The binder, a nanobody, covers a mostly helical surface of YffB, a protein from Pseudomonadota, where alanines, a proline and other nonpolar residues lie among charged and polar side chains.

Target sequence: MIRIYGIRNCDSMKKAFAWLDAHDVTYEFHDYKKHGIEPATLTRWLTRAARSELINTRGTTWRKLNDTDKTIDNDADAVALMAAHPSLIKRPVIDTEEGVLLVGFDAARYATALRGGQGE

Starting binder: EVQLVESGGGVVQPGGSLRLSCAASGFTISDYLMYWYRQAAGIERELIATIGPSGLLIYVDSVKGRFTISRDNSENTMYLQMNSLRAEDTGLYYCARLVTGPDPTLYWGQGTLVTVSS

In silico complex, binder last:
Amino acid sequence: MIRIYGIRNCDSMKKAFAWLDAHDVTYEFHDYKKHGIEPATLTRWLTRAARSELINTRGTTWRKLNDTDKTIDNDADAVALMAAHPSLIKRPVIDTEEGVLLVGFDAARYATALRGGQGE
Amino acid sequence: EVQLVESGGGVVQPGGSLRLSCAASGFTISDYLMYWYRQAAGIERELIATIGPSGLLIYVDSVKGRFTISRDNSENTMYLQMNSLRAEDTGLYYCARLVTGPDPTLYWGQGTLVTVSS
Repeated sequence: MIRIYGIRNCDSMKKAFAWLDAHDVTYEFHDYKKHGIEPATLTRWLTRAARSELINTRGTTWRKLNDTDKTIDNDADAVALMAAHPSLIKRPVIDTEEGVLLVGFDAARYATALRGGQGE
Repeated sequence: EVQLVESGGGVVQPGGSLRLSCAASGFTISDYLMYWYRQAAGIERELIATIGPSGLLIYVDSVKGRFTISRDNSENTMYLQMNSLRAEDTGLYYCARLVTGPDPTLYWGQGTLVTVSS
């Protein structure tokens, strides 16, 4: 199972959906705004990506955080922060049952990871 | 044996207050990420507040300023103080512990019902 996480109406999400559809990849979309994000999912992601790779610090949500939240220095607190404020999480995120995690859209990385590197 | 038991739910008028308790056994509450969730009828459970091992407190916007999460480590109990309650706060309130490891998951309590009605 391939899951794509994010928010609709984002350019990178549109590119990711278009790529997946054009390559006949079956996926399930998880909309952060409709469903939030489970802390367990974030915990699994942090075994495969650093906090800095997952948290978007350039947006309005980050700028509105208090100083304590901005100085989080451990994964447990980062899970709590992202679960409470899913808009902080970068998008898209591709997560597969086989353990592939892709953060951000990149067509070459998608081709390598989701199609076995054959570039069809 | 790990258990989470919520209590303190009830019926309250808008503007009122309730204090929920989550008594934990089988583990030390201060070692884990602990959560309060709520579930209104026909809606998925939603996260409302978190307390971490460091004591960091994080709230979702809809409850910030009205709800306070806390814990008493000597009683191994987490609390949710809910003030200025609104009709939309009605629902089943759960505490949960994040279980880490190779397959992380949330361990849930049974829930306590909060009804805010005029």

Both chains are numbered sequentially, without an antibody numbering scheme, and every substitution is in the binder. All structures and changes in binding are computed predictions that no measurement has confirmed. Each candidate is made from, and compared with, the best so far, called the working design.

Problem: T50 in CDR2 rests against target A80. What does T to P at position 50 do?

Solution: The substitution is predicted to be neutral and is not kept. Proline still meets target A80, suggesting that this contact does not need threonine's hydroxyl.

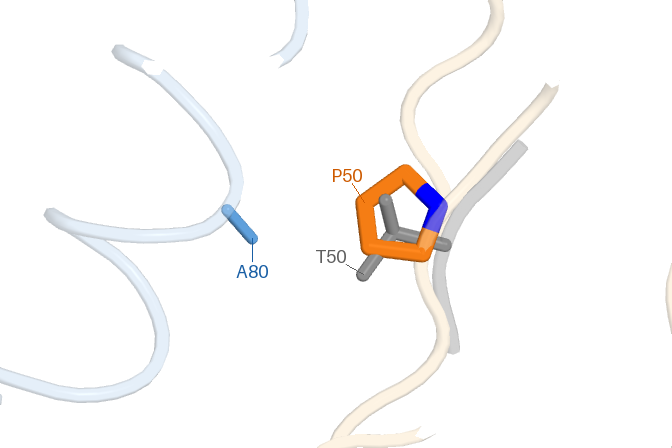
T to P at position 50 beside target A80, with the old side chain gray, the new one orange and target residues blue. The close-ups each come from a single predicted structure, whose polar contacts are dashed; some don't hold up in repeat predictions, and the text doesn't count them.

Problem: L98 in CDR3 lies against target P39. How does L to W at position 98 fare?

Solution: It is predicted to be strongly deleterious. No reliable bound arrangement emerges, perhaps because the indole is too large for the space leucine fills.

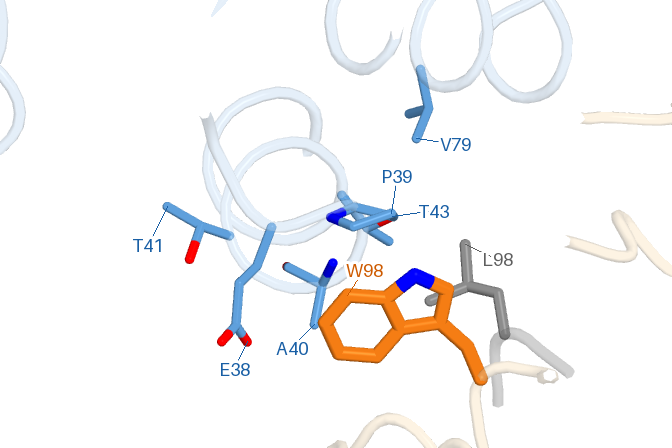
L to W at position 98, overlaid on the earlier pose near target P39.

Problem: In CDR2, G52 grazes target D77 and S54 hydrogen-bonds to it. What follows from G to Y at position 52 with S to K at position 54?

Solution: The prediction is strongly deleterious. The binder's placement becomes uncertain. Either large side chain could crowd target D77, despite lysine's complementary charge.

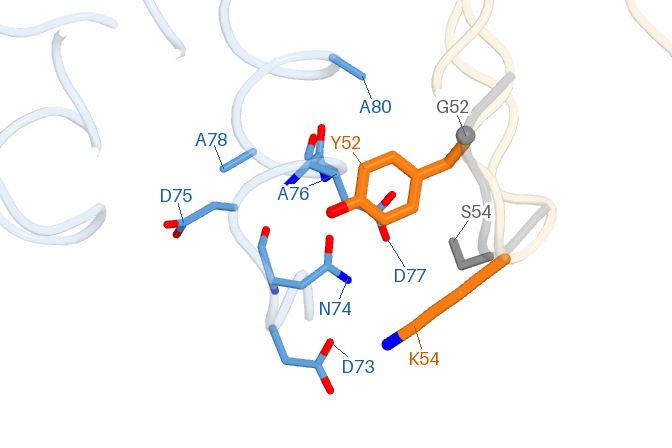
G to Y at position 52 and S to K at position 54, overlaid on the earlier pose near target D77.

Problem: L33 in CDR1 contacts target A76 and V79, while T105 in CDR3 brushes target A40. What about L to I at position 33 with T to P at position 105?

Solution: Together they are predicted to be strongly deleterious. No dependable complex is modelled. Isoleucine's branching may fit poorly, or proline may distort CDR3.

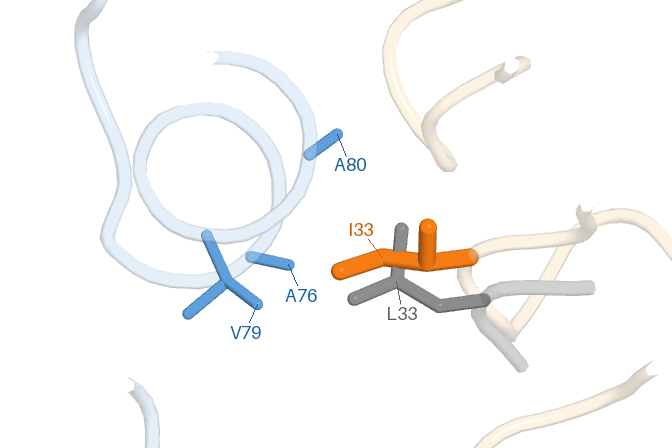
L to I at position 33 near target A76 and V79.

Problem: L98 offers target P39 a nonpolar surface. What is the effect of L to N at position 98?

Solution: A strongly deleterious effect is predicted. The model cannot place the binder reliably, and a polar amide is plausibly a poor partner for the proline ring.

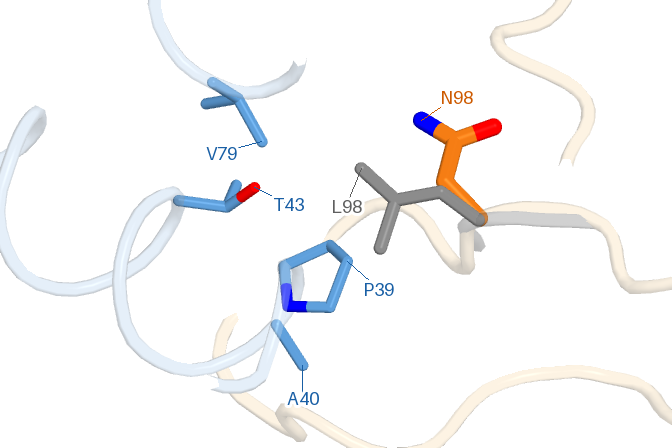
L to N at position 98, overlaid on the earlier pose near target P39.

Problem: L56 in CDR2 leans on target D77. P104 in CDR3 nestles against target A40, T43 and R44, its backbone hydrogen-bonding to that arginine. How do L to E at position 56 and P to D at position 104 fare?

Solution: The pair is predicted to be strongly deleterious. Its contacts are uncertain, but glutamate may repel target D77, and aspartate may forfeit proline's fit and rigidity.

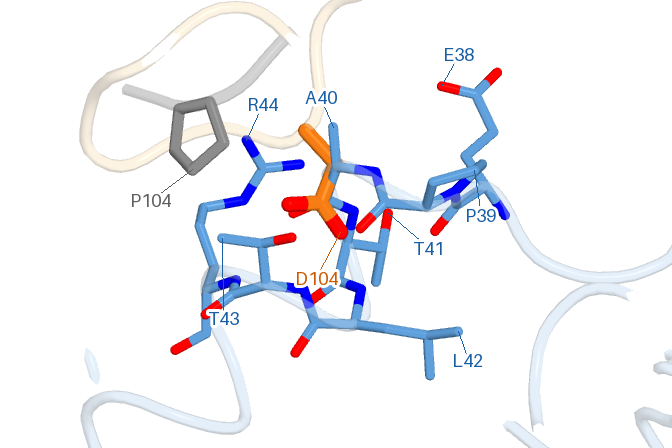
P to D at position 104, overlaid on the earlier pose near target A40, T43 and R44.

Problem: L33 sits against target A76 and V79. What does L to T at position 33 do?

Solution: It is predicted to be strongly beneficial and enters the working design. Threonine only skims target A76 and A80, so the contacts do not explain the gain. A smaller residue may let the surrounding surfaces settle together.

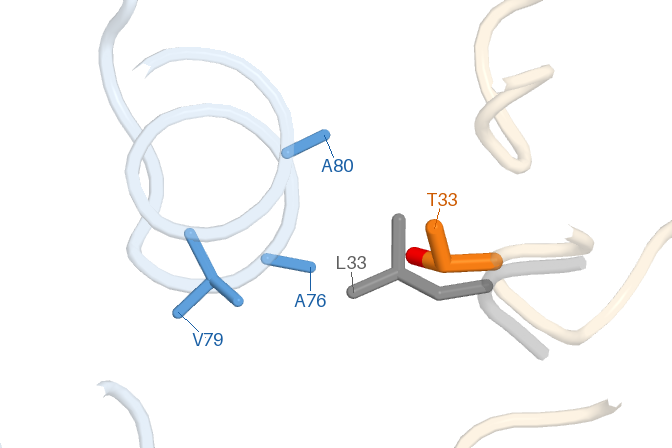
L to T at position 33 near target A76, V79 and A80.

Problem: G52 scarcely reaches target D77. What comes of G to T at position 52?

Solution: This candidate is predicted to be beneficial and becomes the working design. Threonine lies against target D77 and hydrogen-bonds to it, probably supplying a carboxylate partner without much bulk.

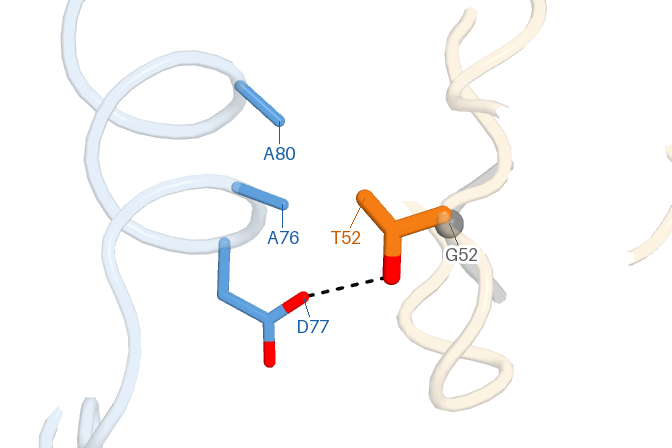
G to T at position 52 beside target D77.

Problem: Y35 in CDR1 rests on target P39. How does Y to R at position 35 compare?

Solution: Arginine is predicted to be strongly deleterious. No trustworthy pose results, possibly because burying a charge beside the proline is costly.

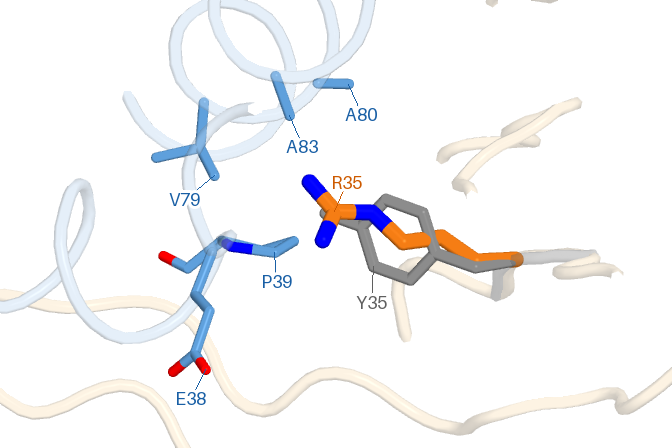
Y to R at position 35, overlaid on the earlier pose near target P39.

Problem: T105 makes glancing contact with target A40. What happens with T to Y at position 105?

Solution: The predicted effect is neutral, and threonine stays. Tyrosine also just brushes target A40, so its ring seems to add little.

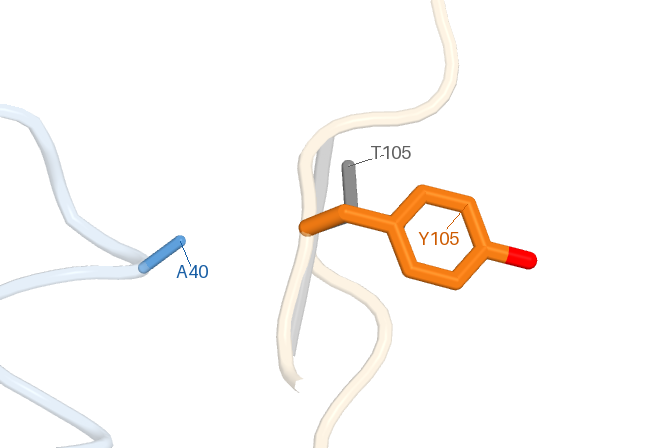
T to Y at position 105 near target A40.

Problem: Y35 presents an aromatic side chain to target P39. What about Y to M at position 35?

Solution: Methionine is predicted to be neutral and is not adopted. It preserves that contact, although binder L47 loses target A84. Nonpolar packing appears to matter more here than aromaticity.

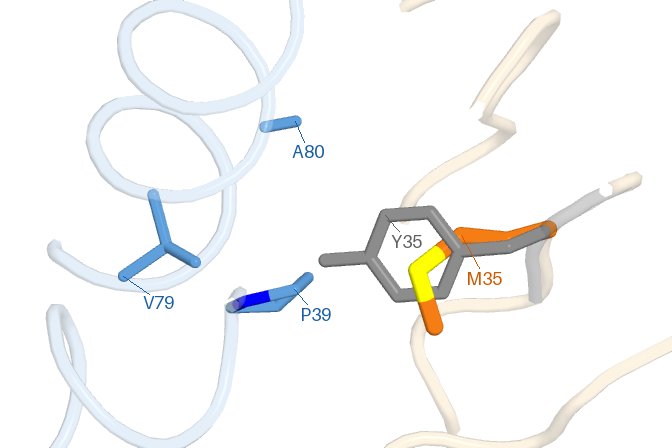
Y to M at position 35 near target P39.

Problem: T52 touches and hydrogen-bonds to target D77, and P104 meets target A40, T43 and R44. What follows from T to R at position 52 with P to E at position 104?

Solution: The combination is predicted to be strongly deleterious. It yields no convincing complex. Arginine may be too long, or glutamate may unsettle CDR3, but their effects cannot be separated.

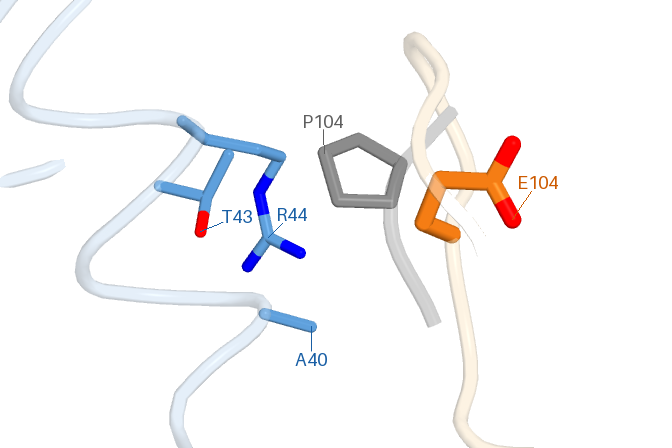
P to E at position 104 near target A40, T43 and R44.

Problem: T50 contacts target A80, and L106 in CDR3 contacts target P39. How do T to N at position 50 and L to A at position 106 fare?

Solution: They are predicted to be strongly deleterious. Asparagine keeps touching target A80 and hydrogen-bonds to its backbone, but alanine makes no lasting contact, and binder P104 loses target T43 and R44. The lost packing probably outweighs the new bond.

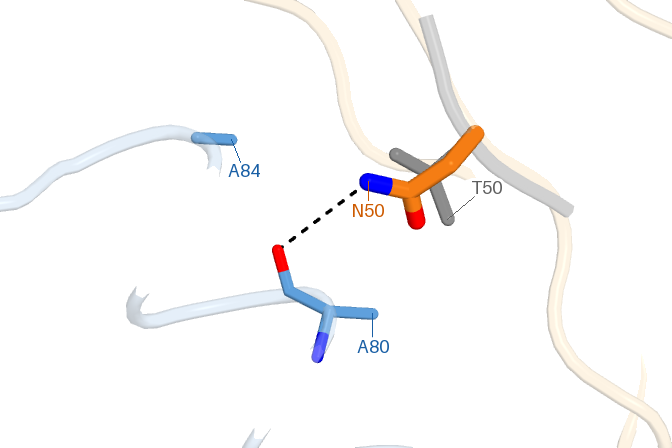
T to N at position 50 near target A80 and A84.

Problem: In CDR2, L57 grazes target D69, while I58 covers target A80, L81 and A84. What do L to D at position 57 and I to L at position 58 do?

Solution: The pair is predicted to be beneficial, and both join the working design. D57 still only grazes target D69. L58 trades target A84 for D69 while keeping its other contacts, and binder L56 now reaches target D69 too. This wider packing may explain the gain, though neither substitution is tested alone.

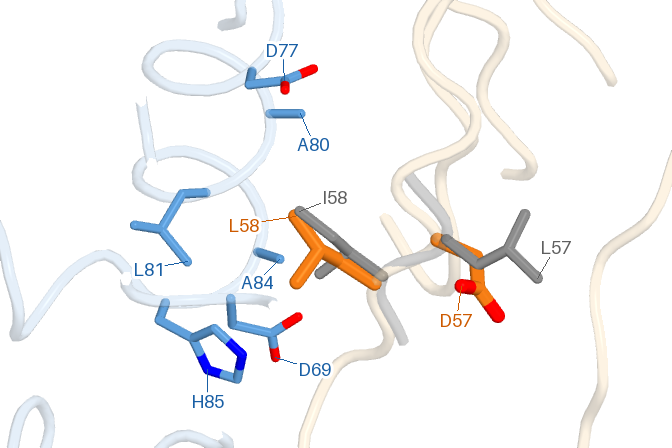
L to D at position 57 and I to L at position 58 near target D69, A80 and L81.

Problem: T50 abuts target A80, and P104 lies on target A40, T43 and R44. What about T to Y at position 50 with P to D at position 104?

Solution: A strongly deleterious result is predicted. The binding geometry is unresolved. Tyrosine may crowd target A80, or losing proline may loosen CDR3.

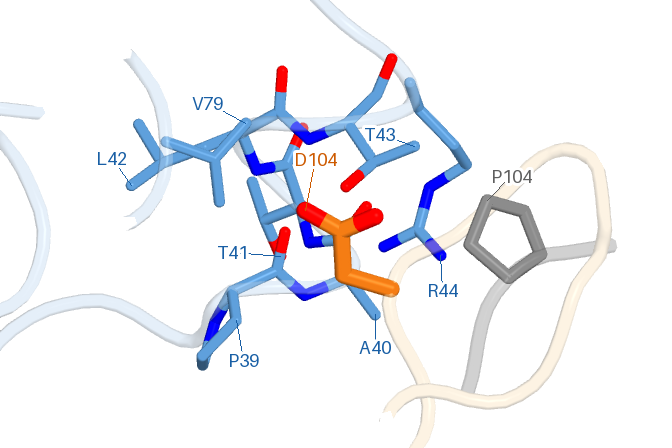
P to D at position 104, overlaid on the earlier pose near target A40, T43 and R44.

Problem: L98 still touches target P39. What does L to R at position 98 do?

Solution: It is predicted to be strongly deleterious. No reliable pose is found. Taken with tryptophan and asparagine, arginine suggests that this position needs both moderate size and nonpolar character.

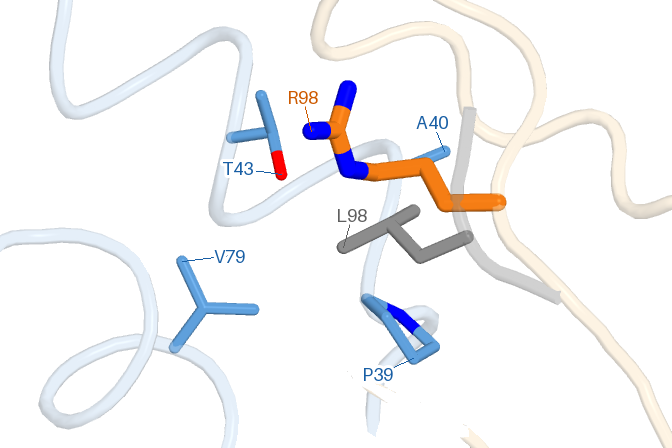
L to R at position 98, overlaid on the earlier pose near target P39.

Problem: T105 skims target A40, and L106 rests on target P39. How do T to W at position 105 and L to Y at position 106 compare?

Solution: This candidate is predicted to be deleterious. Tryptophan finds no stable partner. Tyrosine leaves target P39 to lie against target A40, hydrogen-bonding to that residue's backbone and to target E38. Binder Y37 also touches and bonds to target E38, and binder L98 reaches target A40. These additions may not repay the lost proline contact, though tryptophan could also carry a cost.

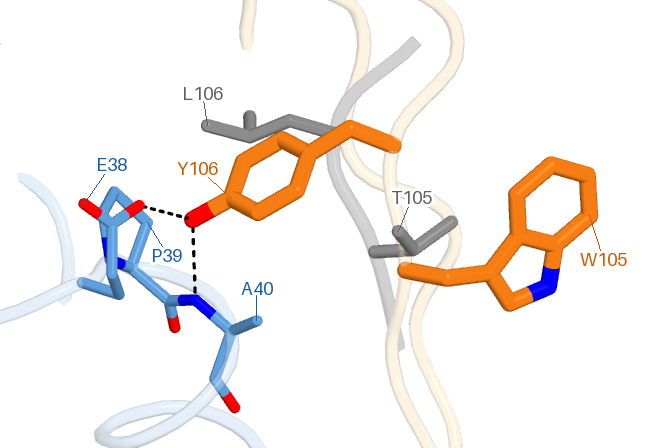
T to W at position 105 and L to Y at position 106 near target E38, P39 and A40.

Problem: L56 spans target D69 and D77. What comes of L to V at position 56?

Solution: The change is predicted to be neutral, so leucine remains. Valine keeps only target D77, suggesting that this position's other contact is dispensable.

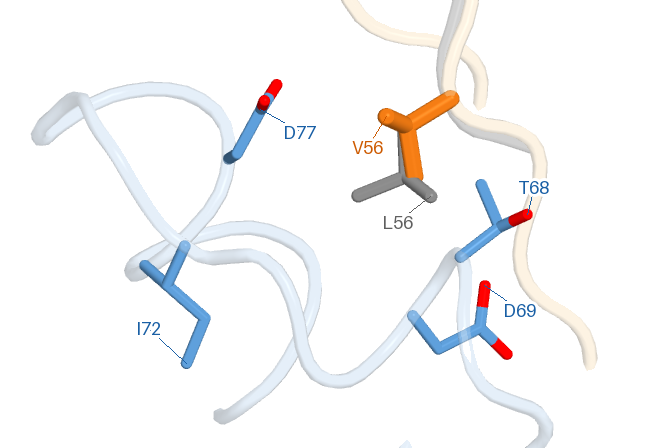
L to V at position 56 near target D69 and D77.

The best design overall carries T33, T52, D57 and L58. It has a confidently modelled interface and is predicted to bind far better than the start.

Final binder: EVQLVESGGGVVQPGGSLRLSCAASGFTISDYTMYWYRQAAGIERELIATITPSGLDLYVDSVKGRFTISRDNSENTMYLQMNSLRAEDTGLYYCARLVTGPDPTLYWGQGTLVTVSS

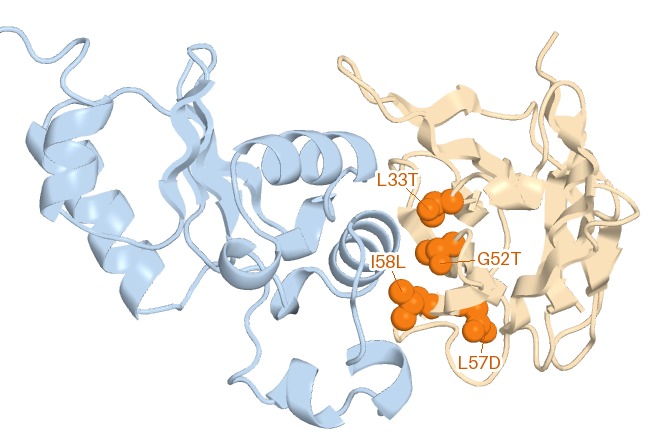
The final complex, with the target pale blue, the binder pale orange and side chains that differ from the start as orange spheres.

The predictions favor nonpolar packing around target P39, supplied by binder L98, L106 and tyrosine or methionine at position 35. They favor threonine over leucine at position 33, and the small hydrogen-bond donors T52 and S54 facing target D77. A compact residue at position 50 meets target A80, leucine or valine serves at position 56, and L58, introduced alongside D57, spans target D69, A80 and L81. Binder P104 covers target A40, T43 and R44, while framework E44, L47 and V60 meet target H35, A83 and A84, respectively.

The predictions disfavor arginine at position 35 and bulky, polar or charged replacements at position 98. Large residues at positions 50, 52 and 54, acidic ones at 104 and replacements for L106 also look risky, although that evidence comes only from paired substitutions. On this surface, added hydrogen bonds seem to help only when the existing packing survives.